The binder, an antibody Fv, covered a largely helical surface of a YlxR family protein from a Clostridiaceae bacterium, where charged side chains surround a few small nonpolar patches. All structures and binding outcomes described here were computed rather than measured.

Target sequence: MCVACKTRKDKSELLRVVLMPDGRTEIDPSGKMPGRGAYVCKDDKCIAQALKANQLQRGLKTQVDADTMDRLKSIEITEEQR

Starting design: VH: EVQLEQSGAELMKPGASVKISCKATGYTTRLQYFEWIKQRPGHSLEWIGEIVINVGLIYYNEKVKGKVTFTADASSNTAYMQLSSLTSEDSAVYYCARYVLSGEYWGQGTTLTVSS VL: DIELTQSPATLSVTPGDSVSLSCRASQSVGSNLHWYQQKSHESPRLLIKYATKLVSGIPSRFSGSGSGTDFTLSINSVETEDFGVYFCQQSYGTTYTFGGGTKLDIK

Structure prediction before any mutation:
């Protein structure tokens, strides 16, 4: 389920952000990285909403790394643009 | 490197409206966040709100609803803030700011003076 | 809204002194607390993001600590270019807020 729009979608339509066992957060394109995951639609509006009001942090129950936040602001969403 | 260029100082009468611009140049992200901040002389910074210009998401500080309107021109990477029904309480420096990758960038500020 | 209370309001120091500036939030903001410096007639400059992370290009004499409601900005061996006003800002809520500021004066 996307943390922003609350819509359930196939995991291929979702971007996963993961809290890894070592405490770092990371964007997980494989869906297979170990740790707690939070999901957001591969959609600019959902990503922009999720970065506001700590929606990812609530889903992960932790602070998202600043570098991860910055990368989400610039991520390419190729499936929806083709 | 990102640079934010704001429109020039404004001298206005009470009851008027004014529009302040903030143009981003240089490298930009696809999601373009513009923050608007007010600072009255001798006072702290006050967050007015945020616009994400590519997707049209707008967030206002509840205290400024009805006073402020955000618009944008995504093709020119320009955000606008309109202030209506001006009073002396609106006299301040207004900043735009952006958060990008390894830091944040601030415009030079736009001084608004509202006087009779 | 989440109130941020900064103390002291003014701090006078001699270059070389080490200082700590306090910011207290009215409710927990986790680590969503950021520190800015503003010099006279300039735009604010981000020093510390997410409570503890030093921004690239900021001198290592600056550091941040804390989480939840109590936060500290520390300046080890203050230099003359450090005087100005320091603000904390939270990004936990939908409405961002700033503290009232701490003015750092050279004695």
């Amino acid at each position: 389920m996307c943390v922003a729009c609350k819509t359930r979608k196939d995991k291929s339509e979702l971007l996963r952000v993961v809290l890894m066992p070592d405490g770092r957060t990371e964007i997980d394109p494989s869906g297979k990285m170990p740790g707690r995951g939070a999901y957001v639609c591969k959609d600019d509006k959902c990503i922009a909403q999720a970065l506001k009001a700590n929606q990812l942090q609530r889903g992960l129950k932790t602070q998202v790394d600043a570098d991860t936040m910055d990368r989400l602001k610039s991520i390419e969403i190729t499936e929806e643009q083709r | 490197e990102v640079q934010l260029e704001q429109s020039g100082a404004e001298l206005m009468k009470p009851g008027a409206s004014v529009k302040i611009s903030c143009k981003a140049t240089g490298y930009t992200t696809r999601l373009q966040y513009f923050e608007w901040i007010k600072q009255r002389p001798g006072h702290s910074l006050e967050w007015i709100g945020e616009i994400v210009i590519n997707v049209g998401l707008i967030y206002y500080n509840e205290k400024v609803k009805g006073k402020v309107t955000f618009t944008a021109d995504a093709s020119s990477n320009t955000a606008y803030m309109q202030l209506s029904s001006l009073t002396s309480e609106d006299s301040a420096v207004y900043y735009c700011a952006r958060y990008v990758l390894s830091g944040e960038y601030w415009g030079q500020g736009t001084t608004l003076t509202v006087s009779s | 809204d989440i109130e941020l209370t900064q103390s002291p309001a003014t701090l006078s120091v001699t270059p070389g002194d080490s200082v700590s500036l306090s910011c207290r939030a009215s409710q927990s903001v986790g680590s969503n607390l950021h520190w800015y410096q503003q010099k006279s007639h300039e735009s604010p400059r981000l020093l510390i993001k997410y409570a503890t992370k030093l921004v690239s290009g900021i001198p290592s004499r600056f550091s941040g600590s804390g989480s939840g409601t109590d936060f500290t900005l520390s300046i080890n061996s203050v230099e003359t270019e450090d005087f100005g006003v320091y603000f904390c800002q939270q990004s936990y809520g939908t409405t961002y807020t700033f503290g009232g500021g701490t003015k750092l004066d050279i004695k």

Numbering runs sequentially along each chain and follows no antibody scheme. Binder residues are labelled heavy or light, and all others belong to the target.

In the starting model, the heavy chain lay along the helix from Asp44 to Lys52 and reached Asp70, Lys73 and Ser74 on another helix. The light chain met Lys52, Asn54, Gln63 and Ala66. The starting design was the first running best.

## Mutant 1

Heavy Leu31Gln + light Lys49Val was predicted to be a poorer binder than the running best. Heavy Leu31, in CDR-H1, had packed against Asp44, Ile47 and Ala48, while light Lys49, in the framework, had grazed Asp70. The mutant gave no reliable pose, so the loss of nonpolar packing and the loss of a charge could not be weighed separately.

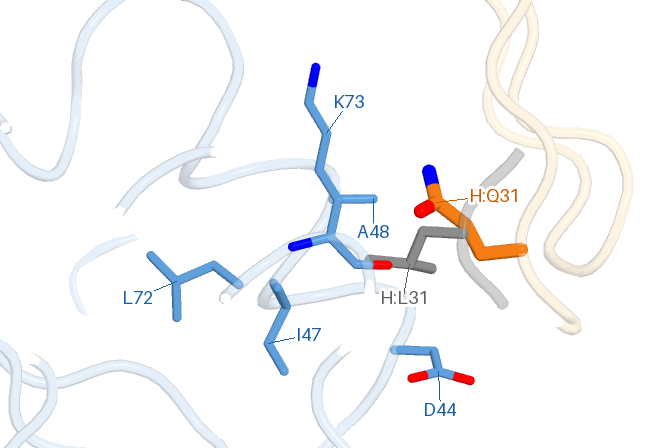
Heavy Leu31Gln, overlaid on the earlier pose near Asp44, Ile47 and Ala48, with the old side chain gray, the new one orange and target residues blue. In every panel, a dashed line is a polar contact in that particular model; the text counts only contacts that most of the models share.

## Mutant 2

For heavy Tyr33Asn + heavy Leu101Gly, modelled binding was looser than for the running best. Heavy Tyr33 had hydrogen-bonded to the Ala48 backbone and packed on Ala48 and Lys73, and heavy Leu101, in CDR-H3, had rested against Asp70. No dependable pose emerged, perhaps because the smaller residues left gaps.

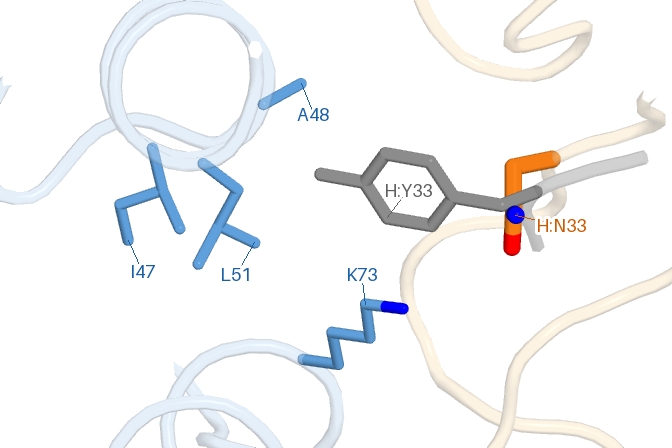
Heavy Tyr33Asn beside Ile47, Ala48, Leu51 and Lys73.

## Mutant 3

Relative to the running best, heavy Tyr99Phe + heavy Leu101Asn + light Ser31Asn was expected to bind about the same. Heavy Asn101 traded packing on Asp70 for a hydrogen bond to the Leu51 backbone. Light Asn31 packed on Gln63, which serine had only brushed, while heavy Phe99 lost a faint contact with Lys73. The gains and losses may have cancelled, and the edits were not kept.

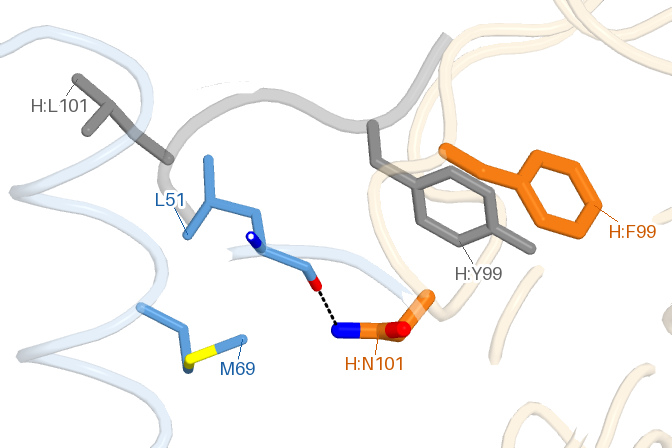
Heavy Leu101Asn + heavy Tyr99Phe near Leu51 and Met69, with the old binder overlaid on the new pose.

## Mutant 4

The heavy Tyr33Arg + heavy Leu101Met + light Tyr50Val mutant was predicted to bind more weakly than the running best. It replaced the side chains that had touched Ala48 and Lys73, Asp70, and Ala66, respectively, and could not be placed with confidence. Both mutants lacking heavy Tyr33 thus fared worse, although both also altered heavy Leu101.

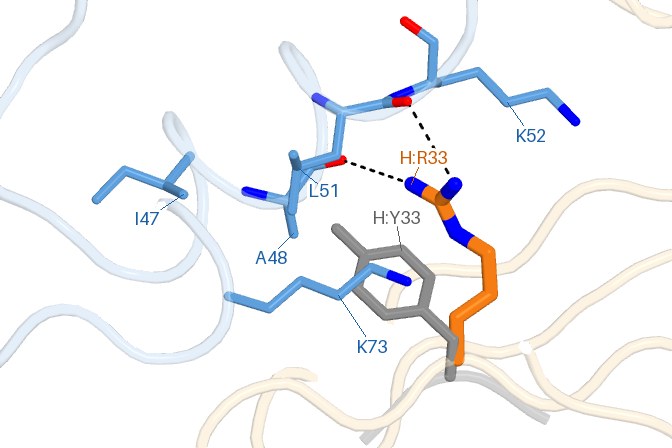
Heavy Tyr33Arg with Ala48, Leu51, Lys52 and Lys73.

## Mutant 5

Heavy Leu31Tyr + light Tyr92Ile was also a poorer binder than the running best in the prediction. Light Tyr92, in CDR-L3, had packed on Asn54 and bonded to it through the backbone. Isoleucine offered less surface there, and a rigid ring may have suited the Asp44 and Ile47 site badly. Without a credible pose, neither idea could be checked.

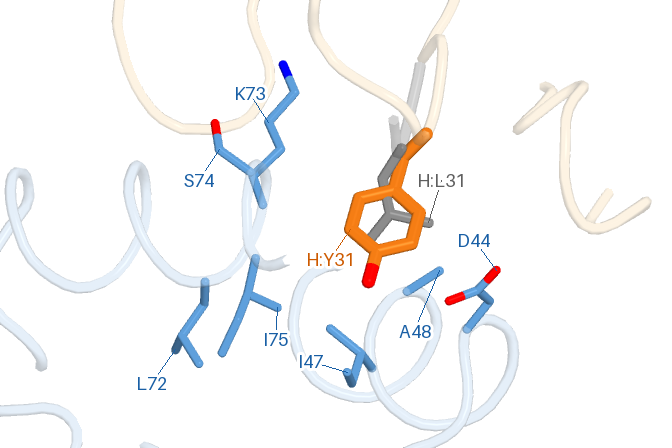
Heavy Leu31Tyr among Asp44, Ile47, Ala48 and Lys73.

## Mutant 6

With light Gly30Leu + light Tyr92Trp, computed binding was far tighter than for the running best. Light Leu30, in CDR-L1, packed on Gln63, where glycine had made no lasting contact. Light Trp92 kept the Asn54 contacts, spread onto Gln57 and Arg58, and added a backbone hydrogen bond to Arg58. A broad indole ring can cover the aliphatic stems of such polar residues, which may explain its fit.

Light Asn32 also gained a hydrogen bond to Gln57, and light Tyr50 reached Met69. The improvement came even though Lys52 lost its salt bridge with heavy Glu50 and its hydrogen bond with light Tyr96. Both edits were carried forward.

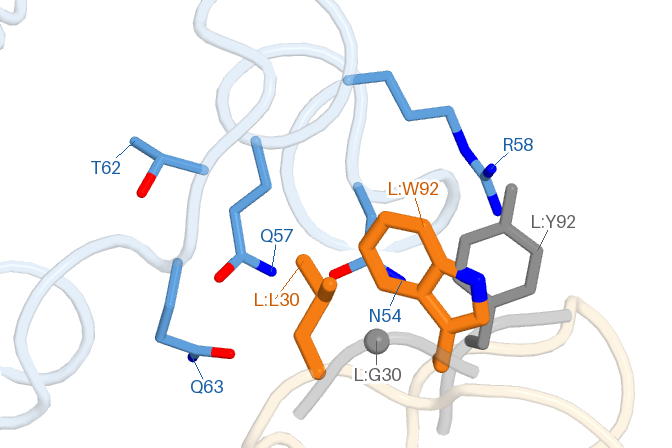
Light Tyr92Trp + light Gly30Leu with Asn54, Gln57, Arg58 and Gln63.

## Mutant 7

Compared with the new running best, light Thr94Val + light Tyr96Ile was predicted to bind better. Light Val94 retained the backbone hydrogen bond to Lys52 and added packing on Lys52 and Ala53, whereas light Ile96 largely withdrew from Lys52. Valine has threonine's shape with a methyl in place of the hydroxyl, which plausibly suited alanine and the lysine stem. The pair joined the running best.

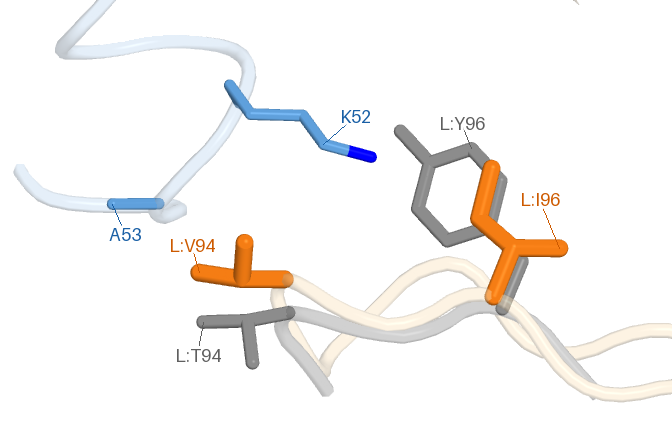
Light Thr94Val + light Tyr96Ile next to Lys52 and Ala53.

## Mutant 8

The light Leu30Gly + light Trp92Ser mutant was expected to bind far more weakly than the running best. It removed the side chains covering Gln63, Asn54, Gln57 and Arg58, and no trustworthy pose remained. Together with mutant 6, this suggested that bulk over this patch mattered greatly, without showing which position mattered more.

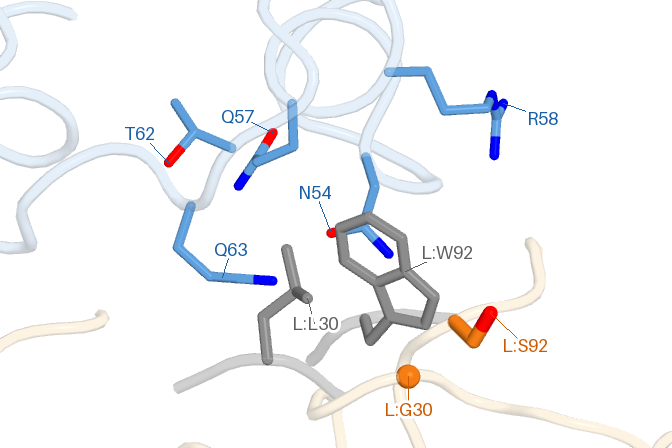
Light Trp92Ser + light Leu30Gly facing Asn54, Gln57, Arg58 and Gln63.

## Mutant 9

Heavy Leu31Arg + heavy Val100Ala + light Gly93Ser was predicted to be a better binder than the running best. Heavy Leu31 had by now packed only on Asp44. Arginine packed on Asp44 and Ile47, formed a salt bridge with Asp44, and hydrogen-bonded to the backbones of Leu72, Lys73 and Ile75. Carbonyls left free at the end of a helix are natural partners for a guanidinium group.

Heavy position 100 still made no steady contact, and light position 93 still only grazed Lys52. Arginine was therefore the likeliest source of the gain, though it was not tested alone. All three edits were carried forward.

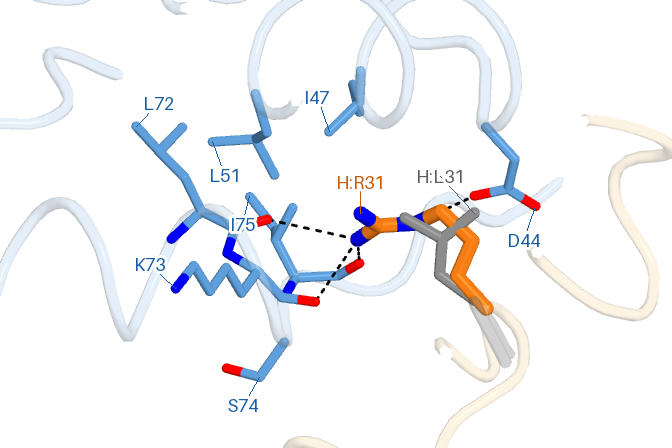
Heavy Leu31Arg with Asp44, Ile47, Leu72, Lys73 and Ile75.

## Mutant 10

For heavy Arg31Lys + heavy Tyr59Phe, modelled binding was on par with the running best. Heavy Lys31 kept the Asp44 salt bridge and the Ile75 bond and gained a backbone bond to Glu76, but gave up Ile47, Leu72 and Lys73. Heavy Phe59, in CDR-H2, still packed on Lys52 and added Gln49. A long, positive side chain seemed to be the main need at heavy position 31. The running best was unchanged.

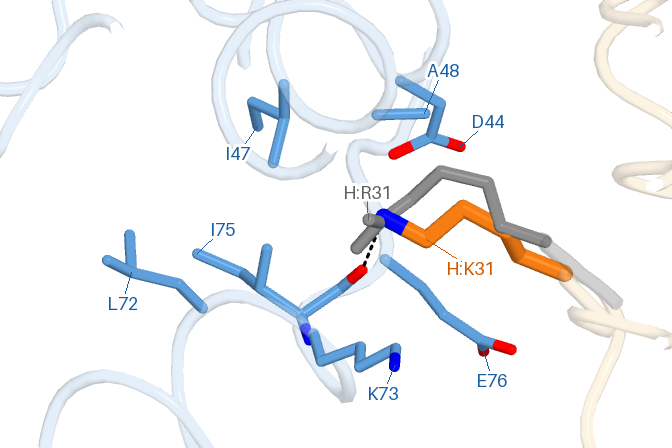
Heavy Arg31Lys near Asp44, Ile75 and Glu76.

## Mutant 11

Relative to the running best, heavy Tyr99Asn + light Tyr50Met was predicted to bind worse. Heavy Tyr99, peripheral at the start, had come to hydrogen-bond to Asp70 and pack on Lys73, whereas asparagine scarcely reached Lys73. Light Met50, in CDR-L2, kept Ala66 but lost Met69, and light Trp92 lost its bond to Arg58. The tyrosines probably covered this helix better than their replacements could.

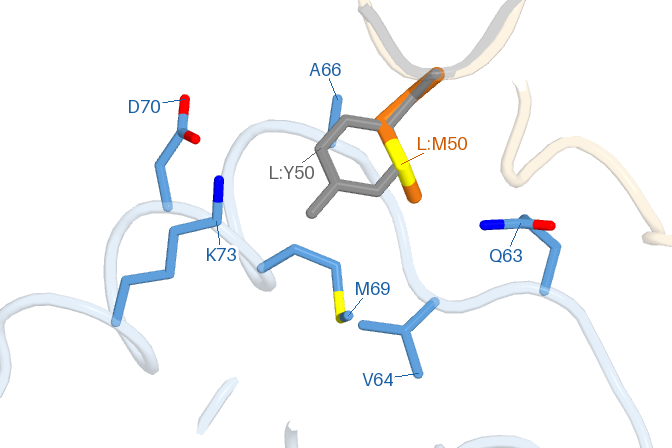
Light Tyr50Met with Ala66, Met69, Asp70 and Lys73.

## Mutant 12

The heavy Arg31Phe + light Val94Ile mutant was expected to bind more weakly than the running best. Light Ile94 reproduced valine's contacts. Heavy Phe31 packed on Asp44, Ile47, Ala48 and Lys73 but formed neither the salt bridge nor the hydrogen bonds of arginine. Packing apparently could not replace charge and hydrogen-bond donors at this site.

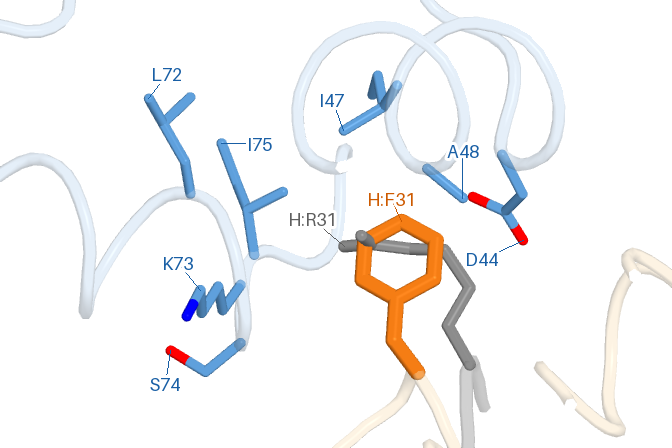
Heavy Arg31Phe among Asp44, Ile47, Ala48 and Lys73.

## Mutant 13

Heavy Leu57Asp + heavy Tyr99Phe came out of the prediction a poorer binder than the running best. In CDR-H2, heavy Asp57 exchanged packing on Lys45, Ala48 and Gln49 for a salt bridge with Lys45, and surface ion pairs often barely repay the water they displace. Heavy Phe99 lost the Asp70 hydrogen bond and most contact with Lys73, and light Lys53 lost its salt bridge to Asp70. Phenylalanine had been tolerated in mutant 3, perhaps because heavy Tyr99 had no such bond to lose then.

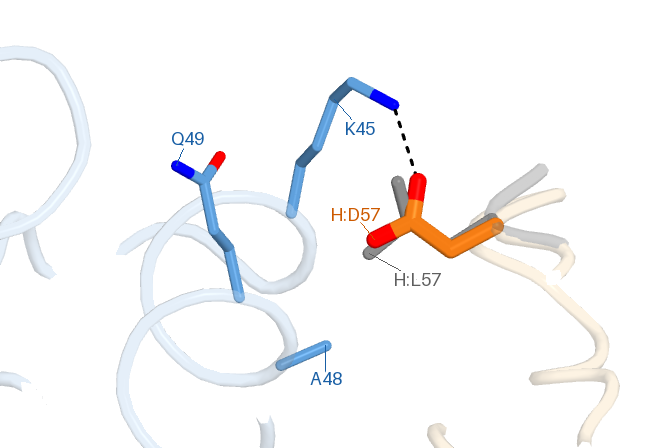
Heavy Leu57Asp beside Lys45, Ala48 and Gln49.

## Mutant 14

With heavy Arg30Glu + light Leu30Phe + light Ser93Arg, computed binding was far looser than for the running best. Heavy Arg30 had formed a salt bridge with Asp44, so glutamate probably introduced repulsion. Light Phe30 may also have crowded Gln63, and light Arg93 put a positive charge near Lys52. No reliable pose was available to separate these possibilities.

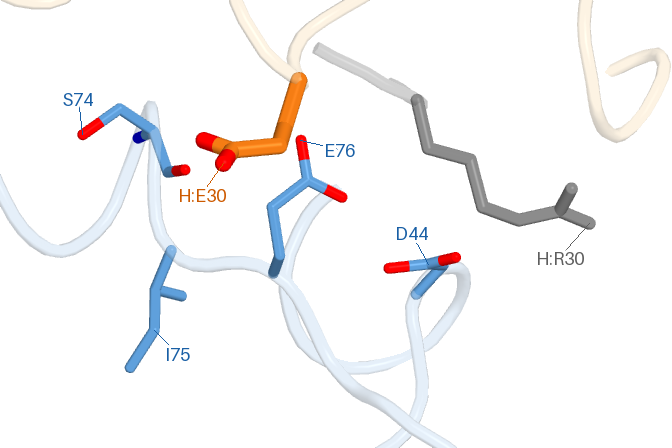
Heavy Arg30Glu, overlaid on the earlier pose near Asp44, Ser74, Ile75 and Glu76.

## Mutant 15

Against the running best, heavy Glu50Tyr + light Tyr50His was predicted to bind far worse. Heavy Tyr50 packed on Lys52, which glutamate had only skimmed, but heavy Trp47 lost its own contact with that lysine. Light His50 kept Ala66 and, like methionine, missed Met69. Heavy Arg30 also lost its bond to Glu76, and heavy Leu57 left Lys45. These scattered losses suggested a disturbed fit but did not fully explain so large a drop.

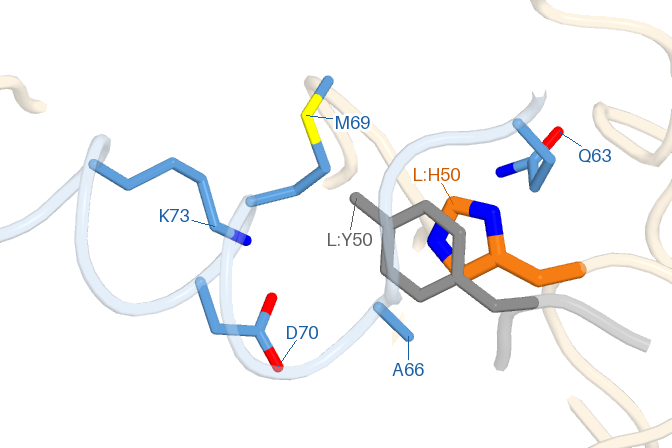
Light Tyr50His with Ala66, Met69, Asp70 and Lys73.

## The design and its target

The best design overall was mutant 9, which had a confidently modelled interface and was predicted to bind far better than the start. It carried heavy Leu31Arg + Val100Ala and light Gly30Leu + Tyr92Trp + Gly93Ser + Thr94Val + Tyr96Ile.

Final design: VH: EVQLEQSGAELMKPGASVKISCKATGYTTRRQYFEWIKQRPGHSLEWIGEIVINVGLIYYNEKVKGKVTFTADASSNTAYMQLSSLTSEDSAVYYCARYALSGEYWGQGTTLTVSS VL: DIELTQSPATLSVTPGDSVSLSCRASQSVLSNLHWYQQKSHESPRLLIKYATKLVSGIPSRFSGSGSGTDFTLSINSVETEDFGVYFCQQSWSVTITFGGGTKLDIK

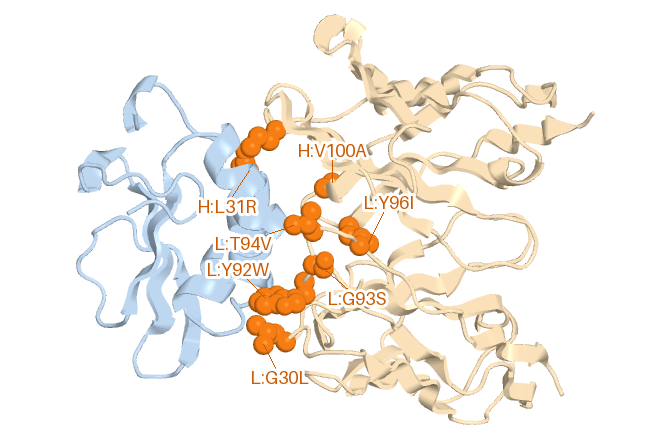
The whole final complex, with the target pale blue, the binder pale orange and side chains that differ from the start as orange spheres.

The predictions favored broad coverage of Asn54, Gln57, Arg58 and Gln63 by light Trp92 and light Leu30. At Asp44 they favored positive charge, supplied by heavy Arg30 and by arginine or lysine at heavy position 31, which also bonded to the backbone around Ile75. Nonpolar side chains suited the helix between these sites, with heavy Leu57 over Lys45, Ala48 and Gln49, and light Val94 against Lys52 and Ala53. On the other helix, the favored arrangement had light Tyr50 covering Ala66 and Met69, and heavy Tyr99 bonding to Asp70, flanked by salt bridges from light Lys49 and light Lys53.

The predictions disfavored small residues at light positions 30 and 92, acidic or aromatic replacements for the heavy-chain arginines facing Asp44, and trading heavy Leu57's packing for an ion pair. They also leaned against replacing heavy Tyr33, heavy Glu50, light Tyr50 or, once it engaged Asp70, heavy Tyr99. Because every mutant combined edits, these preferences remained inferences about the individual positions.